The binder, a nanobody, covered a surface of bacterial phytanoyl-CoA dioxygenase made mostly of loops, with a few strand residues among them. This surface offered nonpolar side chains, exposed backbone and scattered charges. All structures and outcomes described here were predicted by computation, and none was measured.

Target sequence: MDTDCIAHEETFLKLFESKKLFSFFEMYFNERALTFDHKWLRAIFPGGYIGLHFDNVYMGRGSGQVHTVWNPIGDINTELGTLVVNVGSHQKRKNQLIESYGMIDVDRDNMEGWYSHDPREYTEKYGGQWQTSNINADDIIIITMFTMHCSTLNVTDGNRYSRDIRFQPASDSVDERWYGKDRFGHPAFCFGFRRLRSHQ

Starting binder: EVQLVESGGGLVQPGGSLRLSCTTSTSISPFYYVGWYRQAPGKQRELVASIIIFDIIYYADSMKGRFTISRDNARNTVFLEMNNLTTEDTAVYYCNAREPIGPYKTEPYWGQGTQVTVSS

Folding the sequences together gives this model.
Amino acid sequence: MDTDCIAHEETFLKLFESKKLFSFFEMYFNERALTFDHKWLRAIFPGGYIGLHFDNVYMGRGSGQVHTVWNPIGDINTELGTLVVNVGSHQKRKNQLIESYGMIDVDRDNMEGWYSHDPREYTEKYGGQWQTSNINADDIIIITMFTMHCSTLNVTDGNRYSRDIRFQPASDSVDERWYGKDRFGHPAFCFGFRRLRSHQ
Amino acid sequence: EVQLVESGGGLVQPGGSLRLSCTTSTSISPFYYVGWYRQAPGKQRELVASIIIFDIIYYADSMKGRFTISRDNARNTVFLEMNNLTTEDTAVYYCNAREPIGPYKTEPYWGQGTQVTVSS
């Protein structure tokens, strides 16, 4: 009852939060939603950053309607390594990006998956506006598979942590690297206890 | 070898203004981060203002509206314009830049600092 009750209550709260996200995406998709079995925990250590990319290069073997729910763990400001996203690119130029960089599959092609180590090159070619903010611990950010994004640099002595949860329409095909029952016979489901790989 | 040289410090009266400059000895490849820090006697170094990727600018709360950071990439120079100075702004001001040393990591470079003294 004691320790198991505490862990059970944490598990119940996480399940409740998932119900809110499922309800949102089922309204948004106008159908049932599916979430990936794989969960991502990301860290940016002092002096670190995450380079410019969109997520299709990592999970593009299924639905093109995958959405990432980005959750900060703690308050995240521009000095700690907050999220930066590109919005408003002209569709014709965006299609050119999708037909070039977007054809990468990092596991098939044995590649890093970043567009460039110099993100200013992106703006010169594809335009758009870069948006960022200080993000409170109880905020979330939702991006699509083709949203170009990166982080600011962590110039503090502390670590930046965040979590990614992915949703798609249940009727769409799924990228089986991140969902499914064939990975060594799925372990018994237990909230939050799968080993997570850092993005990249 | 990258070197950063600060200049423009000096003695000013309260309410006065100064413009600090930071020039690199060579062009540093990434303009991912340039920042101004300061350190008053007996205190820890604190961030004043920074320009990060995509020319996104940050100011510490106490500097908002008084300080302006900018840069001139053609001259490899970053500026800090400081207005309405008070004695609490007395410190050594340091320029900081970072370069990538790998896919997820940068290395910091610091200048020697320039003294700003605000005194009546």

In the starting design, CDR1 met the target around H117, L153 and V155, CDR2 stretched from target E79 to W130, and CDR3 ran along the target backbone at G47 and Y49. This design served as the first running best, and each candidate was made from the running best and compared with it.

## Candidate 1: R98K

Of the running best and the R98K variant, the better predicted binder was the running best. In CDR3, arginine had rested against target L153. Lysine instead touched target V155 and formed a salt bridge with E79. The binder also shifted, and although its F54 gained target R120, CDR2 lost contacts with target V84, C150 and T132. The new charge pair apparently did not repay the lost packing.

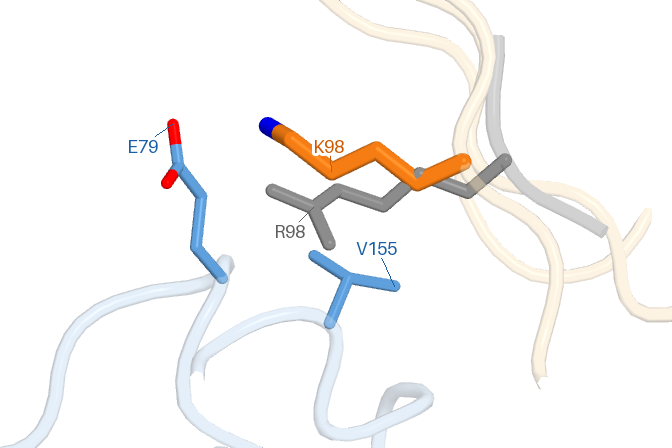
R98K near target E79 and V155, with the old binder laid onto the new pose, the old side chain gray, the new one orange and target residues blue. Throughout, dashed lines are the polar contacts of just the one model drawn; a bond that most other predictions lack is treated as absent in the text.

## Candidate 2: Y33V

In this binder, Y33V sharply reduced predicted binding. The CDR1 tyrosine had lain against target L153 and V155, and with valine the binder could not be placed reliably. A short, branched side chain may have been a poor match for this patch, despite being nonpolar.

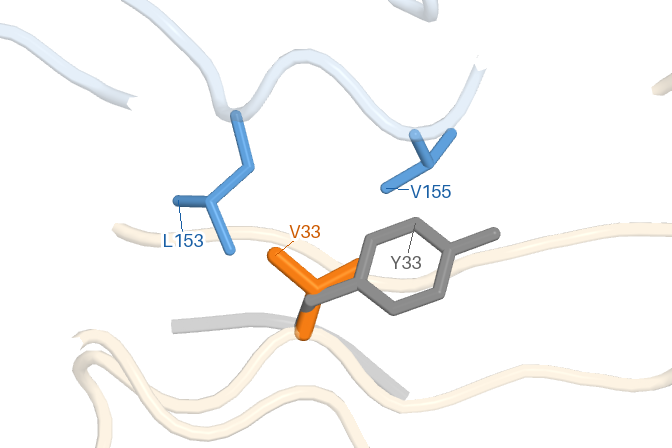
Y33V laid onto the earlier pose, beside target L153 and V155.

## Candidate 3: Y33D

The Y33D variant was dropped, as it was predicted to bind worse. Aspartate kept target L153 but lost V155. Binder S29 and Y32 gained hydrogen bonds, while binder I56 parted from target T132 and binder T106 from target L153. A charge probably suited this nonpolar patch less well than a broad ring.

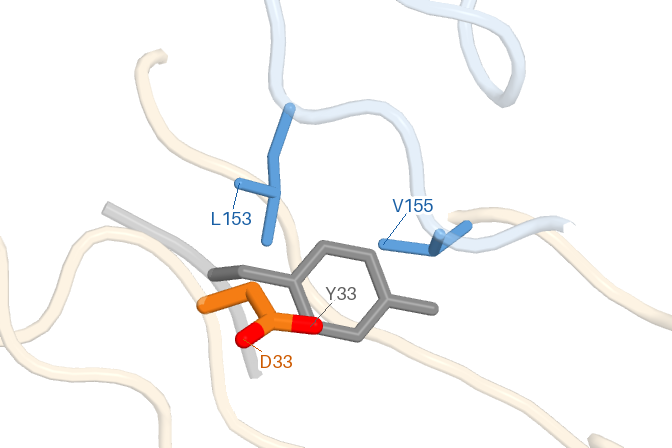
Y33D with target L153 and V155.

## Candidate 4: K105L

K105L was a large predicted impairment. The CDR3 lysine had only grazed target G47, G48 and Y49, yet leucine left the binder without a dependable pose. Such faint contacts did not explain the loss.

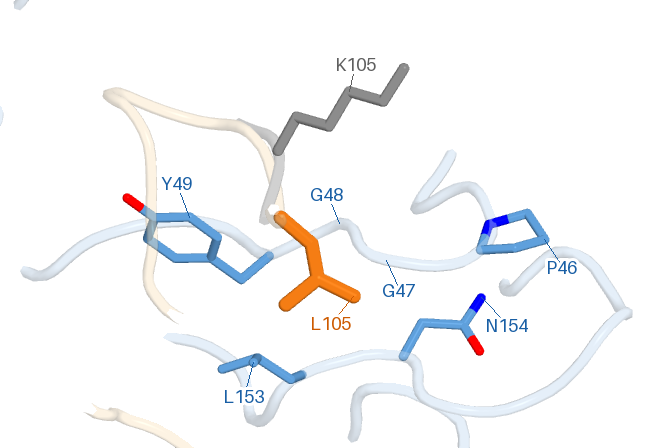
K105L laid onto the earlier pose, near target P46 to Y49, L153 and N154.

## Candidate 5: Y58N

Introducing Y58N left the computed affinity about unchanged, and it was not kept. In CDR2, asparagine preserved the tyrosine's contact with target E79 and added a hydrogen bond to it. Such bonds replace bonds to water, which may be why nothing was gained.

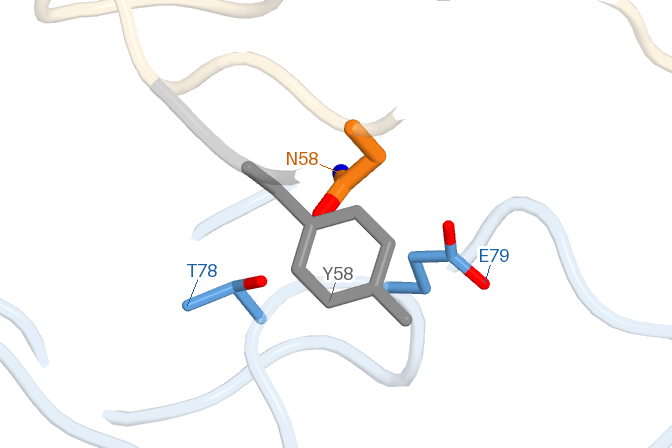
Y58N with target T78 and E79.

## Candidate 6: Y104F

Between the running best and the Y104F variant, the prediction favored the running best. The CDR3 tyrosine had touched target W114 while its backbone bonded to that of target Y49. Phenylalanine lacked only the hydroxyl but gave no trustworthy pose, a result the old contacts did not account for.

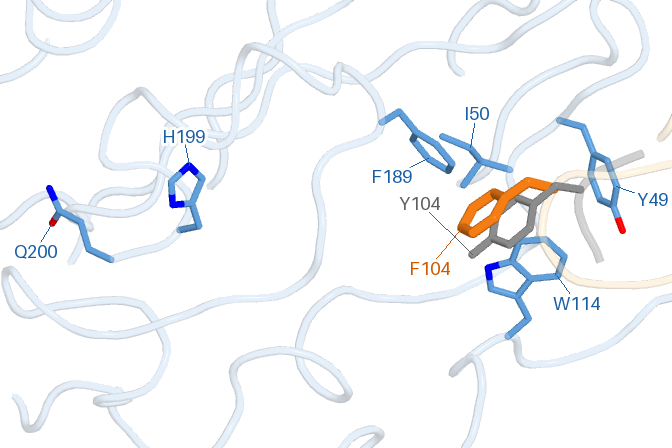
Y104F amid target residues including Y49, W114 and H199.

## Candidate 7: Y32F

Y32F did not appreciably alter predicted binding and was set aside. Removing this CDR1 hydroxyl removed a hydrogen bond to the backbone of target H117, and the ring settled against target Y49. The new packing may have offset the lost bond.

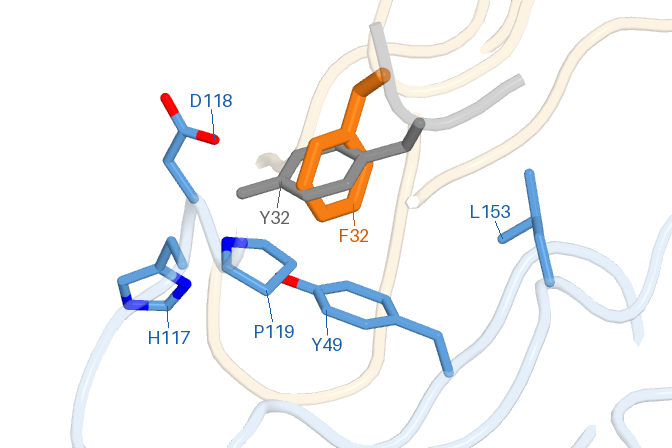
Y32F with target Y49, H117 to P119 and L153.

## Candidate 8: I56W

The I56W variant brought no predicted gain or loss, so the running best stood. In CDR2, isoleucine had touched target T132, whereas tryptophan also reached V84, W130 and Q131. The cost of accommodating so bulky a ring may have cancelled the benefit of wider coverage.

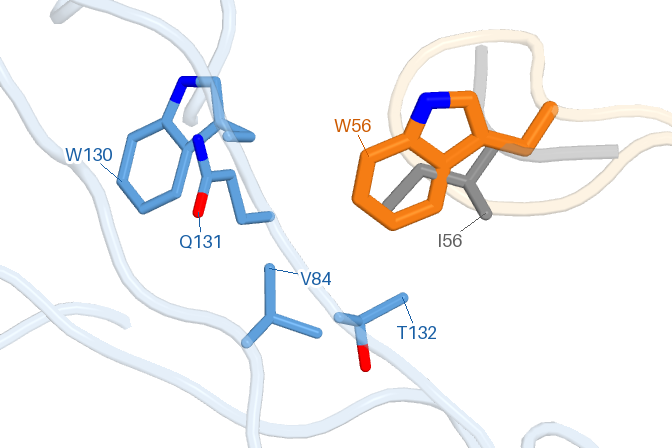
I56W with target V84, W130, Q131 and T132.

## Candidate 9: S50Y

S50Y was, by prediction, a probable impairment. The CDR2 serine had made no lasting contact with the target. Tyrosine reached target E79 and V155, and further contacts appeared elsewhere, including binder F31 with target Y49. These additions did not explain the decline.

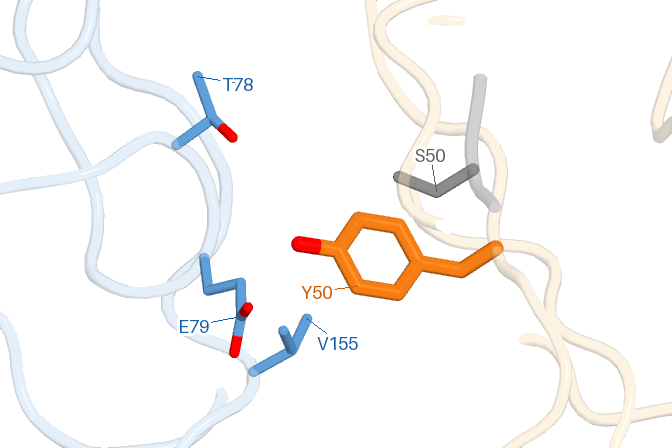
S50Y with target T78, E79 and V155.

## Candidate 10: T106L

Introducing T106L greatly decreased the modelled affinity. The CDR3 threonine had bonded to the backbone of target G47 through both its own backbone and its hydroxyl, while touching target Y49 and L153. With leucine, no reliable complex emerged. Its larger side chain could not supply the hydroxyl's bond and may also have crowded the backbones apart.

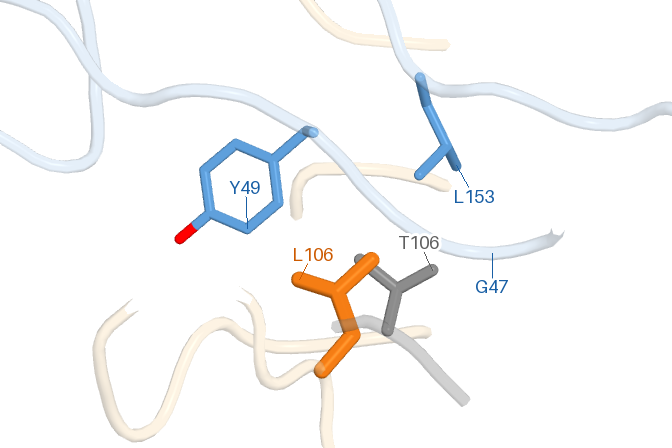
T106L with target G47, Y49 and L153.

## Candidate 11: G102Y

Of the running best and the G102Y variant, neither was predicted to bind better, so glycine stayed. It had only brushed target Y49 from CDR3. Tyrosine lay against target E112 and H117 and hydrogen-bonded to E112, while binder F54 lost target C150. Gains and costs seemingly balanced.

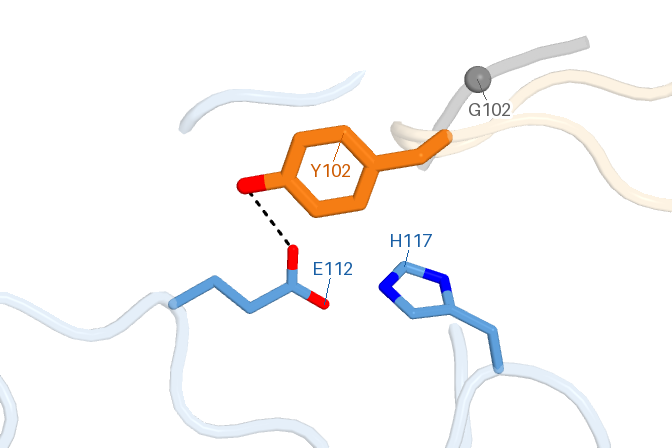
G102Y with target E112 and H117.

## Candidate 12: K105I

In this binder, K105I made little difference to expected binding and was not adopted. Like lysine, isoleucine merely skimmed target G47 and Y49. The positive charge therefore seemed dispensable, though the contacts did not reveal why leucine had fared so much worse.

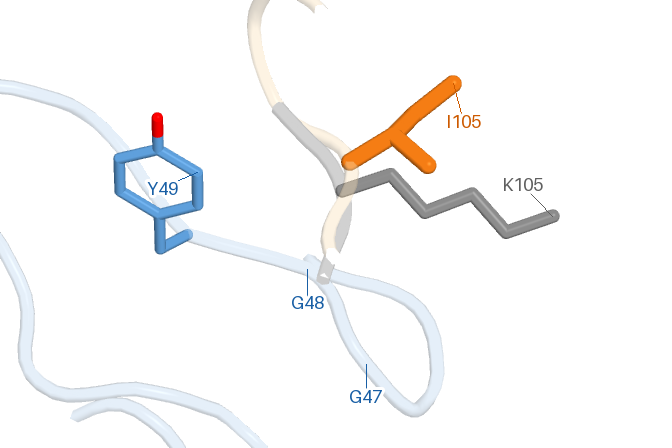
K105I with target G47, G48 and Y49.

## Candidate 13: Y33I

The Y33I variant was discarded, with far weaker predicted binding. Without the ring that had covered target L153 and V155, the binder's placement again became uncertain. Taken with valine and aspartate, this suggested that tyrosine's reach and flat shape mattered more than hydrophobicity alone.

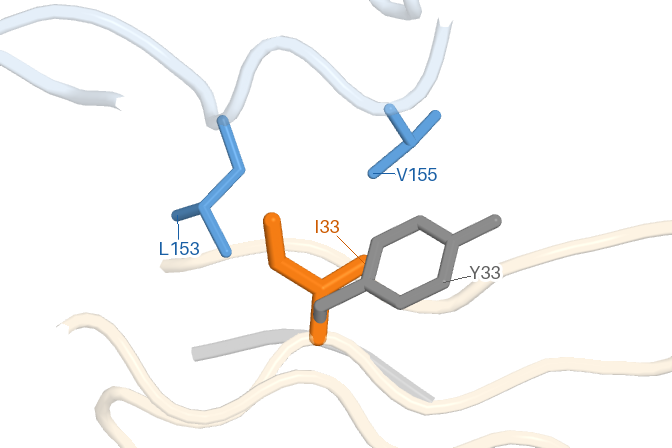
Y33I laid onto the earlier pose, beside target L153 and V155.

## Candidate 14: Y104I

Y104I was computed to be a probable wash, and tyrosine remained. Isoleucine gave up target W114 and the backbone bond with target Y49, meeting target H199 instead. That contact may have compensated, but why isoleucine was tolerated when phenylalanine was not remained unclear.

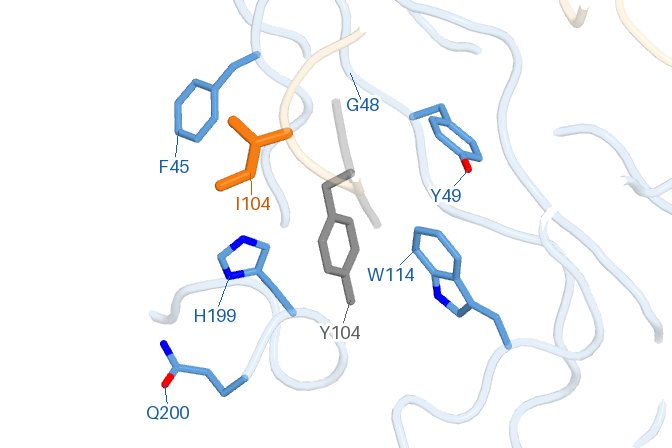
Y104I amid target residues including Y49, W114 and H199.

## Candidate 15: S50K

Introducing S50K lowered the predicted affinity. Where serine had lacked a steady partner, lysine formed a hydrogen bond with target T78 and a salt bridge with target E79, while binder Y58 lost its contact with E79. Both larger residues tried here added contacts yet fared worse, suggesting that the position had little room to spare.

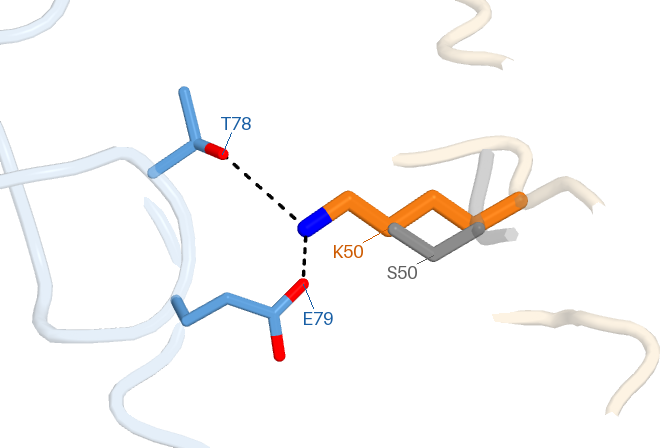
S50K with target T78 and E79.

## Candidate 16: I56F

Of the running best and the I56F variant, the better predicted binder was the variant, which became the new running best. Phenylalanine kept isoleucine's contact with target T132 and extended it to the strand residues W130 and Q131. Tryptophan had reached these too without benefit, so the smaller ring probably fitted the surface more comfortably.

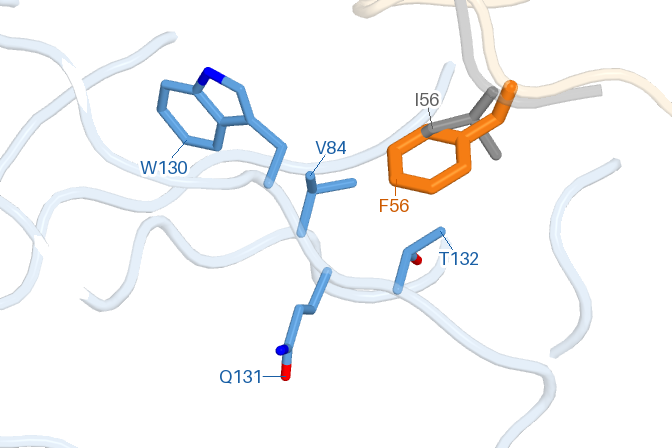
I56F with target V84, W130, Q131 and T132.

## Candidate 17: R98Y

In the binder carrying I56F, R98Y boosted predicted binding and was carried forward. Tyrosine retained arginine's contact with target L153, added V155 and hydrogen-bonded to the V155 backbone. Unlike lysine, it gained V155 without surrendering L153, and an uncharged ring plausibly suited that nonpolar pair.

Nearby contacts rearranged. The backbone of binder P103 bonded to target H117, while binder Y33 lost target L153. Target Y49 lost its contact with binder P100 and its backbone bond with binder Y104.

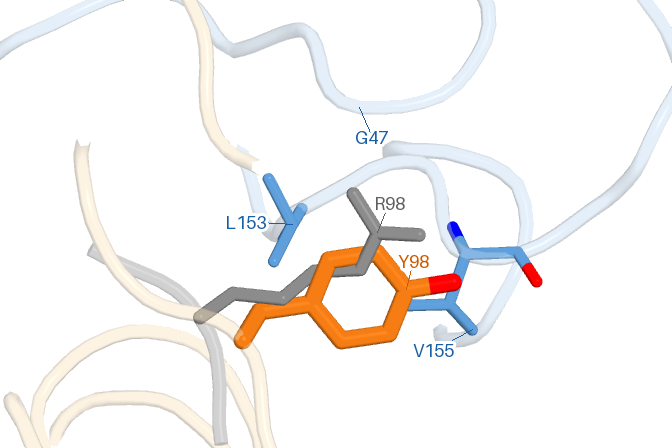
R98Y with target G47, L153 and V155.

## Candidate 18: T106S

The T106S variant, built on I56F/R98Y, was kept, as it was predicted to bind better. Serine preserved threonine's hydrogen bonds to target G47 but no longer leaned on target Y49 and L153. Binder Y104 regained its backbone bond with target Y49, and the backbone of binder G102 bonded to Y49 as well. Binder P103 traded its bond to target H117 for packing, while binder I53 and F54 lost target P119 and C150, respectively. Shedding a methyl group while keeping the hydroxyl may have let CDR3 settle more closely along the target loop.

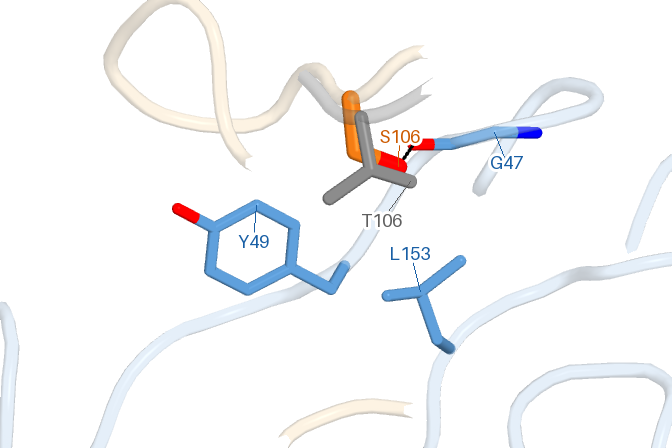
T106S with target G47, Y49 and L153.

## The resulting design

The best design overall was I56F/R98Y/T106S, which was predicted to bind far better than the start and had a confidently modelled interface.

Final binder: EVQLVESGGGLVQPGGSLRLSCTTSTSISPFYYVGWYRQAPGKQRELVASIIIFDFIYYADSMKGRFTISRDNARNTVFLEMNNLTTEDTAVYYCNAYEPIGPYKSEPYWGQGTQVTVSS

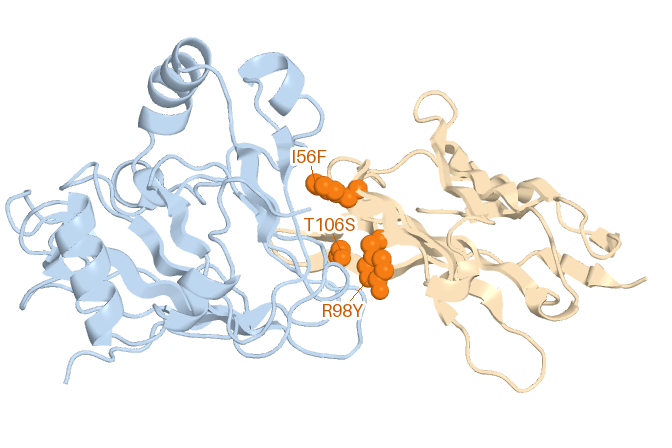
The whole final complex, with the target pale blue, the binder pale orange and the side chains of I56F/R98Y/T106S as orange spheres.

The predictions favored aromatic rings over the target's nonpolar patches. Phenylalanine at binder position 56 covered target W130 to T132, alongside binder F54 on target V84, P119 and W130. Tyrosines at binder positions 33 and 98 together covered target L153 and V155. Along target G47 to Y49, the preference was for hydrogen bonds from the CDR3 backbone, supported by a small, hydroxyl-bearing side chain at binder position 106.

On the binder, the predictions argued against smaller replacements for Y33, bulk at positions 50 and 106, and lysines at 50 or 98 that paired with target E79. Binder positions 104 and 105 called for caution, since they responded erratically and never improved, while the substitutions tried at 32, 58 and 102 were tolerated without benefit. Added contacts alone were a poor guide on this surface, where the size and shape of a side chain appeared to matter more.